Client: The target is a DUF3718 domain-containing protein from an Aeromonadales bacterium.

Target sequence: MKVLKVVFLTTFLITLTTAKVEAADEAQRLISSLCDYAKGDNRSSMRKKLKQAHLKLRRIYGGVKCGPKEGFSGGSLLRISTYFGAFASAKYITQLIGGKAVGKPEKDGQTILQWTQALAASDPSKAEQLKPFIELYQSKAE

Starting minibinder: MDEELKEFFEFLKELFKSEPTLEEKAAKFLIIGSIFLLKSNKLEYKDKFYKLLKEEFGEEFSDFFDEDFLD

Folding the sequences together gives this model.
């Protein structure tokens, strides 16, 4: 009886700890998936993933940060979408998060509009392809 | 069950104690908490989880939690 109760309590504590870690790991996988879909201009997979997780992007957008890849130094879903020319993803994200969030400065003090303009200025070869993104972000921030 | 949810909330507070902004921290609490409730089949506790979020992040974030975070 006493030994069985100790084993049960120990097993129960291990199970609770595992569930917490699993939720944190799943969240990281969700964030990575959203970043990959944004980069790949895959609006439909992004929508499906958010729906499966029962999450509204508007509420979680500030917590979704994408890591560096292929010349991109890391940042928000809008920044990765912009950097890789993923216009359908960028438009979809702005529709979900709304103009207030689009107009909000990110961690480095730049809005997505300011960041995109800086990118176009620092890499003239991208300037033409970034014009639709600049127009989108100007229209949404207002 | 209240105790389990409170233990989970304390786990999140320790995990993100050095997070740079309250908004980013709140969003991550919401993401991980929603996954935890969903995977544990405990979505019926979402209102209690919202209450803990409001207590932790304060009234200035009340609009942040006004809409249903589960769809």
């Amino acid at each position: 009886m006493k030994v069985l109760k100790v084993v049960f309590l120990t097993t129960f504590l291990i199970t609770l700890t595992t569930a917490k870690v699993e939720a944190a790991d799943e969240a990281q996988r969700l964030i990575s998936s959203l970043c990959d879909y944004a980069k790949g201009d895959n609006r439909s997979s992004m929508r499906k993933k958010l729906k499966q997780a029962h999450l509204k992007l508007r509420r979680i957008y500030g917590g979704v940060k994408c890591g560096p890849k292929e010349g991109f130094s890391g940042g928000s879903l809008l920044r990765i979408s912009t950097y890789f020319g993923a216009f359908a993803s960028a438009k979809y994200i702005t529709q979900l998060i709304g103009g207030k969030a689009v107009g909000k400065p990110e961690k480095d003090g730049q809005t997505i509009l300011q960041w995109t303009q800086a990118l176009a200025a620092s890499d003239p070869s991208k300037a033409e392809q970034l014009k639709p993104f600049i127009e989108l972000y100007q229209s949404k921030a207002e | 069950m209240d105790e389990e949810l409170k233990e989970f909330f304390e786990f999140l507070k320790e995990l993100f104690k050095s997070e740079p902004t309250l908004e980013e921290k709140a969003a991550k609490f919401l993401i991980i908490g929603s996954i935890f409730l969903l995977k544990s089949n405990k979505l019926e506790y979402k209102d209690k989880f919202y209450k803990l979020l409001k207590e932790e992040f304060g009234e200035e974030f009340s609009d942040f939690f006004d809409e249903d975070f589960l769809d």

Consultant: The structures are all models, so every effect on binding is computed rather than measured.

Client: The first mutant of the binder is p.Glu24Arg + p.Leu70Lys. What happens?

Consultant: Glu24 lies against target Lys65, while Leu70 only grazes target His54. Predicted affinity is much lower, and the starting design remains the running best. The mutant has no reliable modelled placement. Both changes add positive charge near a surface rich in lysine and arginine, so repulsion is plausible, though either could be responsible.

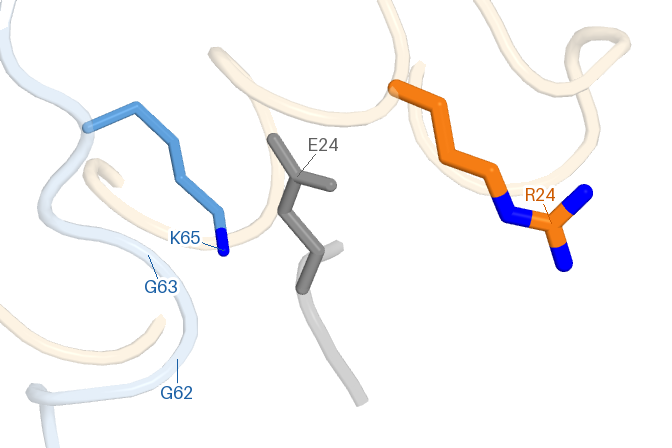
Here p.Glu24Arg is overlaid on the earlier pose near target Gly62, Gly63 and Lys65, with the old side chain gray, the new one orange and target residues blue. The close-ups each come from a single predicted structure, whose polar contacts are dashed; some don't hold up in repeat predictions, and the text doesn't count them.

Client: What about p.Ile35Trp + p.Phe64Gln?

Consultant: Ile35, in the binder's second helix, meets target Ala23, Glu26 and Ala27; Phe64 makes a backbone hydrogen bond to target Arg59. The pair is predicted to be strongly deleterious. No trustworthy complex emerges. Tryptophan may be too bulky against those alanines, or glutamine may unsettle the binder's loop.

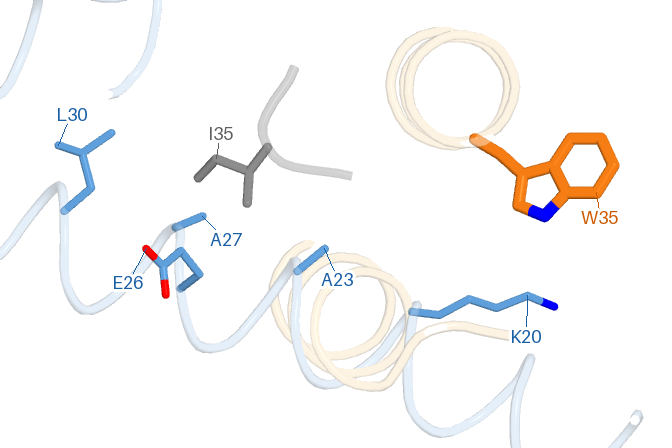
The change p.Ile35Trp is overlaid on the earlier pose beside target Ala23, Glu26 and Ala27.

Client: How does p.Lys39Ile + p.Asp68Trp fare?

Consultant: Lys39 brushes target Glu26, and Asp68 brushes target Lys56. The mutant is predicted to be neutral and is not kept. Ile39 now rests on target Glu22 and Ala23, and Trp68 on target Arg59. The added packing may merely compensate for giving up charges that complement their neighbours.

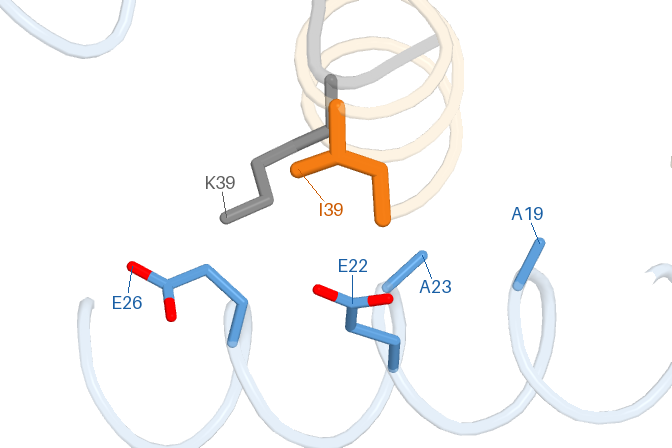
The change p.Lys39Ile appears with target Glu22, Ala23 and Glu26.

Client: And p.Pro20Trp + p.Ile32Val?

Consultant: Pro20, in a loop, touches target Lys107, and Ile32 covers target Ala23, Ala24 and Ala27. This combination is predicted to diminish binding. Its placement is too uncertain to read contacts from. Losing proline's rigidity just before the second helix could matter, but the two effects cannot be separated.

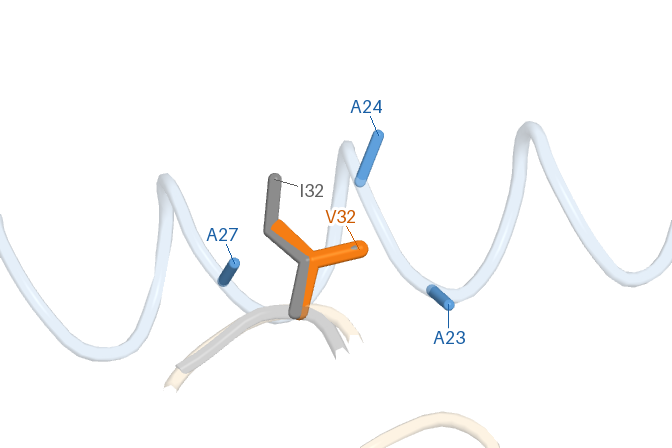
The change p.Ile32Val is shown facing target Ala23, Ala24 and Ala27.

Client: What does p.Phe64Asp do alone?

Consultant: Phe64 has that backbone hydrogen bond to target Arg59. Predicted affinity is lower, with no dependable pose. An acid near arginine sounds attractive, yet both polar replacements here occur in inferior mutants. The ring perhaps holds the loop in shape for bonding.

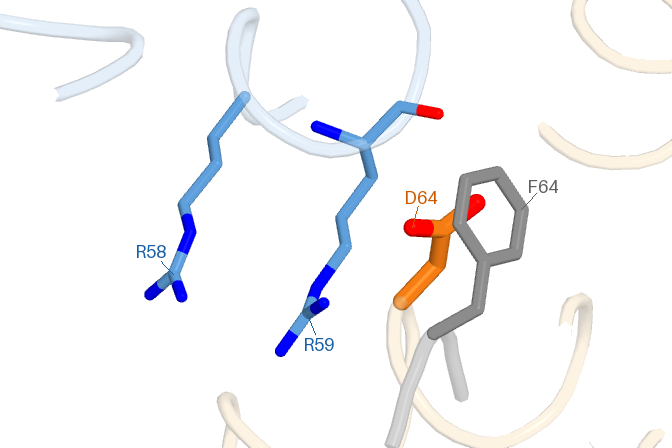
The change p.Phe64Asp is overlaid on the earlier pose near target Arg58 and Arg59.

Client: Next is p.Leu38Arg.

Consultant: Leu38, late in the second helix, contacts target Ala53 and His54. The change is predicted to boost binding, and this mutant becomes the running best. Arg38 retains His54, while binder Ala27 gains contact with target Gly62. The contacts offer no clear explanation; possibly this edge suits a long side chain whose polar tip can stay in water.

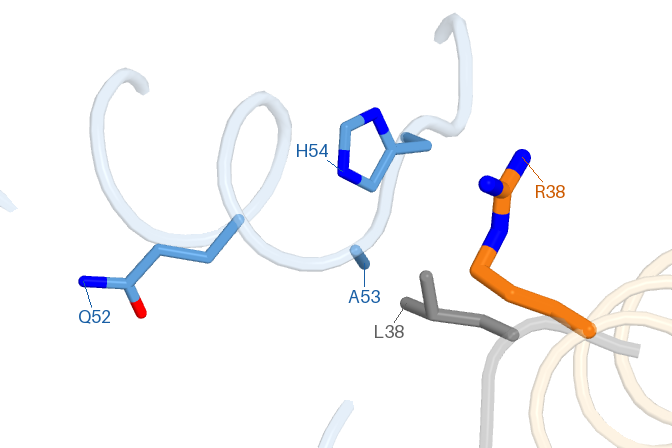
The change p.Leu38Arg is drawn with target Gln52, Ala53 and His54.

Client: On that background, what about p.Ile32Val + p.Phe36Tyr?

Consultant: Ile32 spans target Ala23, Ala24 and Ala27, and Phe36 meets target Ala19, Lys20 and Ala23. The mutant is superior by the score, so both changes join the running best. Val32 keeps Ala23 and Ala24, Tyr36 keeps Ala19 and Lys20, and binder Asp71 loses its salt bridge to target Lys56. Valine may let the helices sit more comfortably together, or tyrosine's hydroxyl may suit the polar surroundings of Lys20. Neither earns the credit alone.

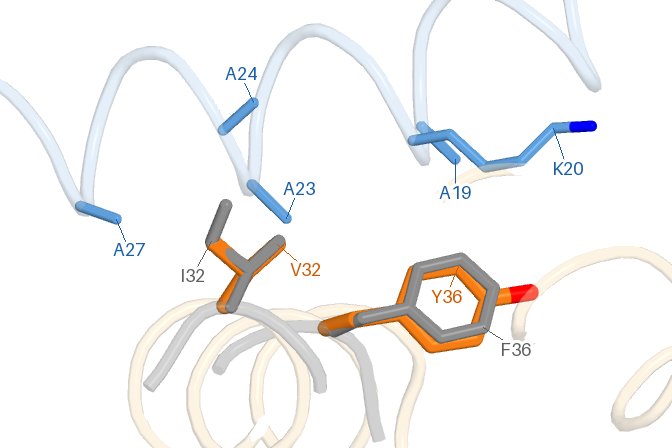
The changes p.Ile32Val and p.Phe36Tyr appear with target Ala19, Lys20, Ala23, Ala24 and Ala27.

Client: How about p.Phe9Val + p.Ala27Gly?

Consultant: Phe9 has no consistent contact with the target, while binder Ala27 nestles against target Ile60 and Gly62. Predicted affinity is essentially unchanged, and the running best stands. Val9 stays clear of the target, and Gly27 only skims target Arg59, Ile60 and Gly63. Binder Glu23 picks up target Gly62, which may offset the missing methyl group.

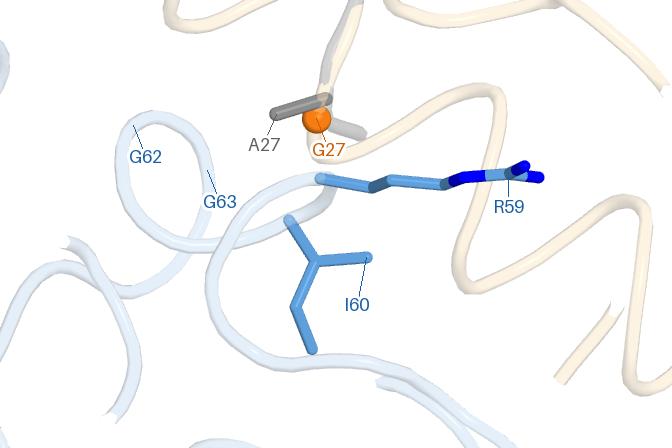
The change p.Ala27Gly is shown with target Arg59, Ile60, Gly62 and Gly63.

Client: What follows from p.Phe11Ile?

Consultant: Phe11, in the first helix, leans on target Lys20. The change is predicted to diminish binding sharply. Ile11 makes only glancing contact with target Leu16 and Lys20, and binder Ala27 loses target Gly62. A flat ring probably covers lysine's hydrocarbon stem, and may attract its charge, in a way a branched side chain cannot.

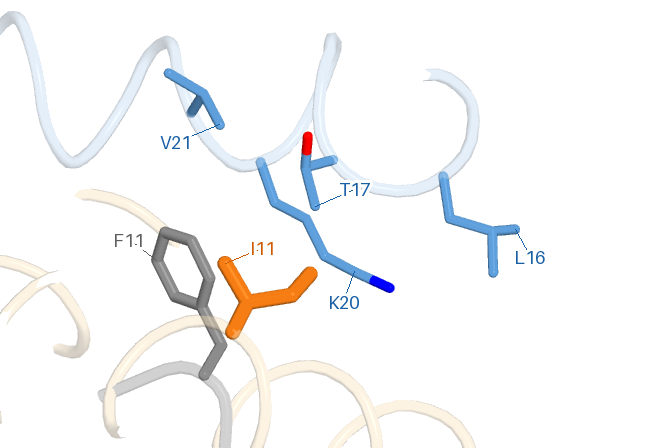
The change p.Phe11Ile is drawn among target Leu16, Thr17, Lys20 and Val21.

Client: And p.Ser40Thr?

Consultant: Ser40 lightly touches target Ala19. The change is predicted to be neutral, so serine stays. Thr40 makes the same faint contact, suggesting that an extra methyl group is tolerated while the hydroxyl remains.

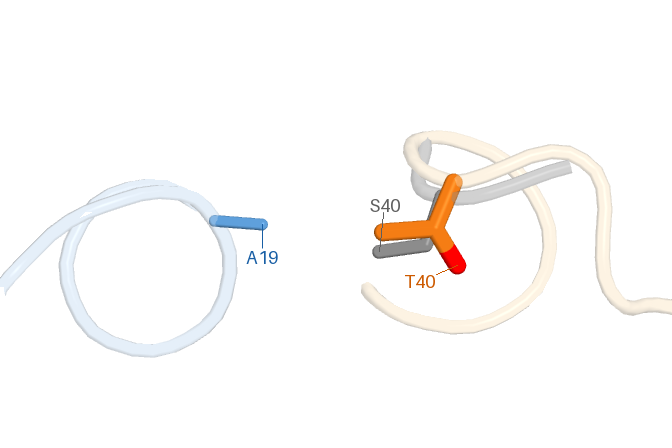
The change p.Ser40Thr appears beside target Ala19.

Client: What about p.Ala27Gly + p.Leu30Ile?

Consultant: Binder Ala27 contacts target Ile60 and Gly62, and binder Leu30 rests on target Arg59. By the score, this mutant is level with the running best and does not replace it. Gly27 again only skims the target, Ile30 settles on target Ile60, and binder Asp66 gains a salt bridge to target Arg59. Gains and losses may cancel.

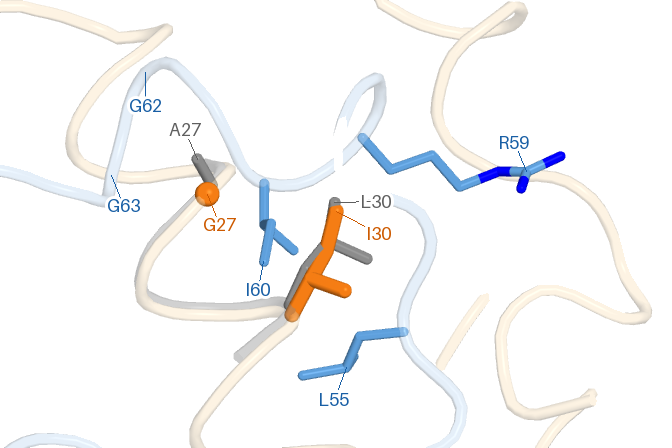
The changes p.Ala27Gly and p.Leu30Ile are shown with target Leu55, Arg59, Ile60, Gly62 and Gly63.

Client: How does p.Glu7Ile + p.Phe11Val compare?

Consultant: Glu7 grazes target Leu16, and Phe11 lies along target Lys20. The mutant is far inferior by the score. Ile7 now contacts Leu16 and Val11 still reaches Lys20, but binder Tyr36 loses that lysine. Given the result with isoleucine at position 11, the missing ring is the likelier cause; simply touching Lys20 seems insufficient.

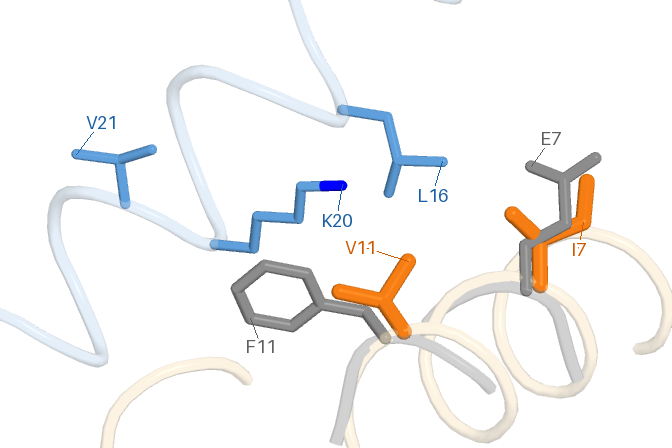
The changes p.Glu7Ile and p.Phe11Val appear with target Leu16, Lys20 and Val21.

Client: What if p.Val32Ile + p.Arg38Leu restores those starting residues?

Consultant: Val32 sits on target Ala23 and Ala24, and Arg38 on target His54. Predicted affinity is much lower. Ile32 regains target Ala27 and Leu38 holds His54, but binder Tyr36 loses target Ala19 and Lys20, and binder Ala27 loses target Gly62. Arginine's earlier solo benefit suggests that its removal contributes. The larger isoleucine may also push Tyr36 away.

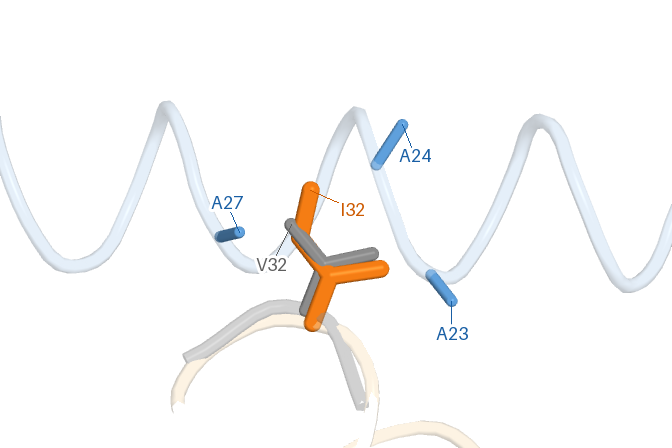
The change p.Val32Ile is shown facing target Ala23, Ala24 and Ala27.

Client: And p.Ala27Pro + p.Val32Leu?

Consultant: Binder Ala27 meets target Ile60 and Gly62, while Val32 meets target Ala23 and Ala24. Together the changes are predicted to be highly deleterious. Pro27 keeps the same partners, but Leu32 trades its two for target Ala27. Proline lacks the backbone hydrogen a helix needs, and leucine may fit this shallow patch poorly; either could explain the drop.

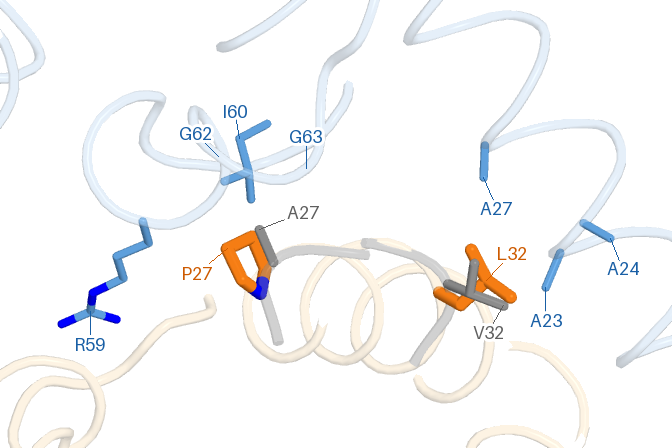
The changes p.Ala27Pro and p.Val32Leu are drawn with target Ala23, Ala24, Ala27, Ile60 and Gly62.

Client: What does p.Leu30Ile + p.Glu60His do?

Consultant: Binder Leu30 contacts target Arg59, and Glu60, in a loop, has no lasting target contact. The pair is predicted to be beneficial, giving a new running best. Ile30 touches both target Arg59 and Ile60, while His60 stays off the interface. Binder Asp66 gains salt bridges to target Lys56, Arg58 and Arg59, although binder Pro20, Glu24 and Ala27 lose packing against target Lys107, Lys65 and Gly62, respectively. A slight repositioning may favor the acidic loop, but neither change is isolated.

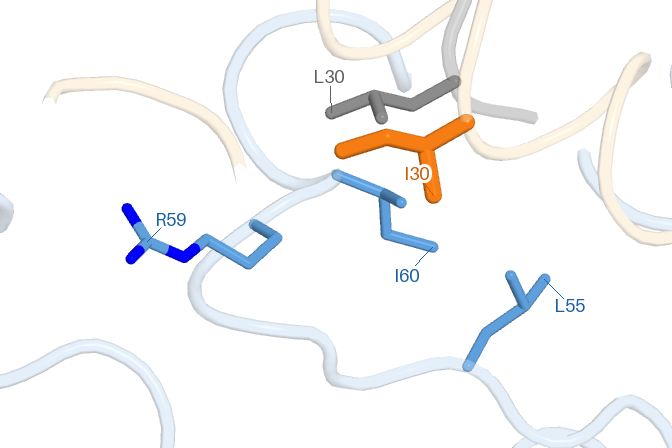
The change p.Leu30Ile appears with target Leu55, Arg59 and Ile60.

Client: How does p.Ala27Gly fare alone on this background?

Consultant: Binder Ala27 rests on target Ile60. Predicted affinity is lower, so alanine stays. Gly27 just brushes target Arg59, Ile60 and Gly63. Binder Glu23 gains target Gly62, but the salt bridges from Glu24 to target Lys65 and from Asp66 to target Lys56 disappear, as does Asp63's backbone hydrogen bond to target Arg59. Glycine probably costs packing and helix stability, which the companion changes or the different background may have masked earlier.

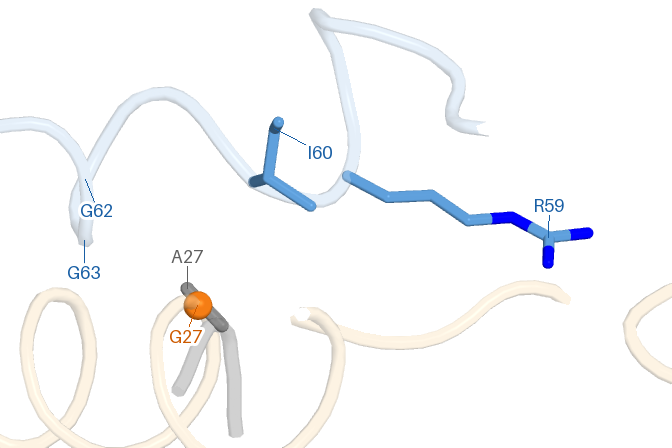
The change p.Ala27Gly is drawn near target Arg59, Ile60, Gly62 and Gly63.

Client: What about p.Lys28Leu?

Consultant: Lys28, in the second helix, lies against target Gly63. The change is predicted to diminish binding greatly. Leu28 finds no stable partner on the target. Binder Glu24 switches its salt bridge from target Lys65 to Lys107, and binder Asp66 loses its bridge to target Arg58. Lysine's reach and polar tip may help hold the binder in register beside this glycine.

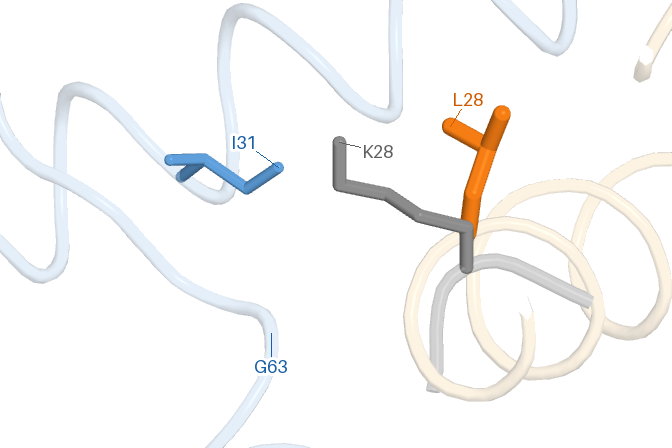
The change p.Lys28Leu is shown with target Ile31 and Gly63.

Client: And p.Ser40Val?

Consultant: Ser40 makes only light contact with target Ala19. This mutant is inferior by the score. Val40 touches Ala19 just as lightly, and binder Lys39 gains target Glu22, but Asp63's hydrogen bond to target Arg59 and Asp66's bridge to target Lys56 are lost. Since the similarly shaped threonine is neutral on an earlier background, the hydroxyl may be what matters.

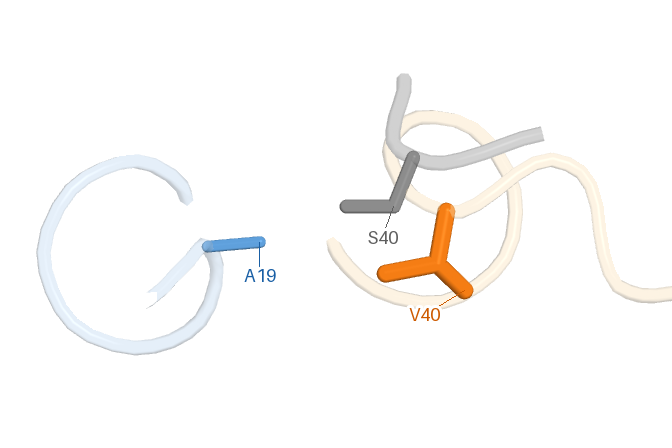
The change p.Ser40Val appears next to target Ala19.

Client: Which design is best overall?

Consultant: The one carrying p.Leu30Ile + p.Ile32Val + p.Phe36Tyr + p.Leu38Arg + p.Glu60His. Its predicted affinity is far higher than the starting design's, and its interface is modelled with confidence.

Final sequence: MDEELKEFFEFLKELFKSEPTLEEKAAKFIIVGSIYLRKSNKLEYKDKFYKLLKEEFGEHFSDFFDEDFLD

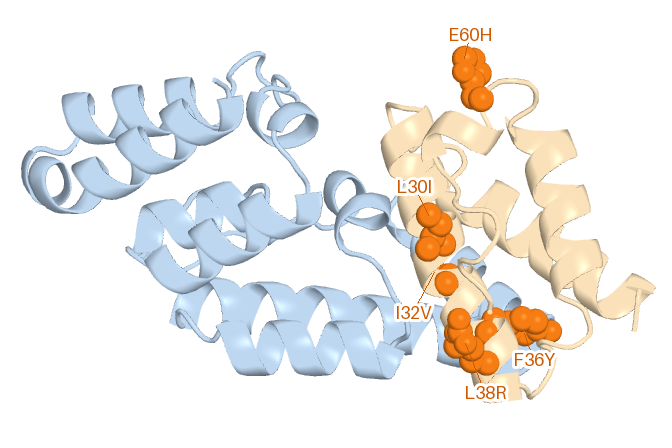
The whole final complex shows the target in pale blue, the binder in pale orange and side chains that differ from the start as orange spheres.

Client: So what does this target want from a binder?

Consultant: The predictions favor compact hydrophobic side chains along the binder's second helix: Val32 and Ile35 against the target's alanine-rich helix, Ala27 and Ile30 against target Ile60, and Ile31 bridging both patches. Around target Lys20 they favor the aromatic rings of Phe8, Phe11 and Tyr36, with the firmest evidence for Phe11.

At the edges, they favor long polar side chains, Lys28 by target Gly63 and Arg38 by target His54, and a small hydroxyl-bearing residue at position 40. Binder acids meet the target's positive charges: Glu23 with Lys104, Glu24 with Lys65, and Asp66 with Lys56, Arg58 and Arg59. Several of these roles rest on modelled contacts or paired changes alone.

The predictions argue against replacing Phe11 with a branched side chain, making position 64 polar, putting leucine at 28 or valine at 40, and using glycine at 27 in the final design. More tentatively, avoid proline at 27, extra bulk at 20, 32 or 35, and positive charge at 24 or 70.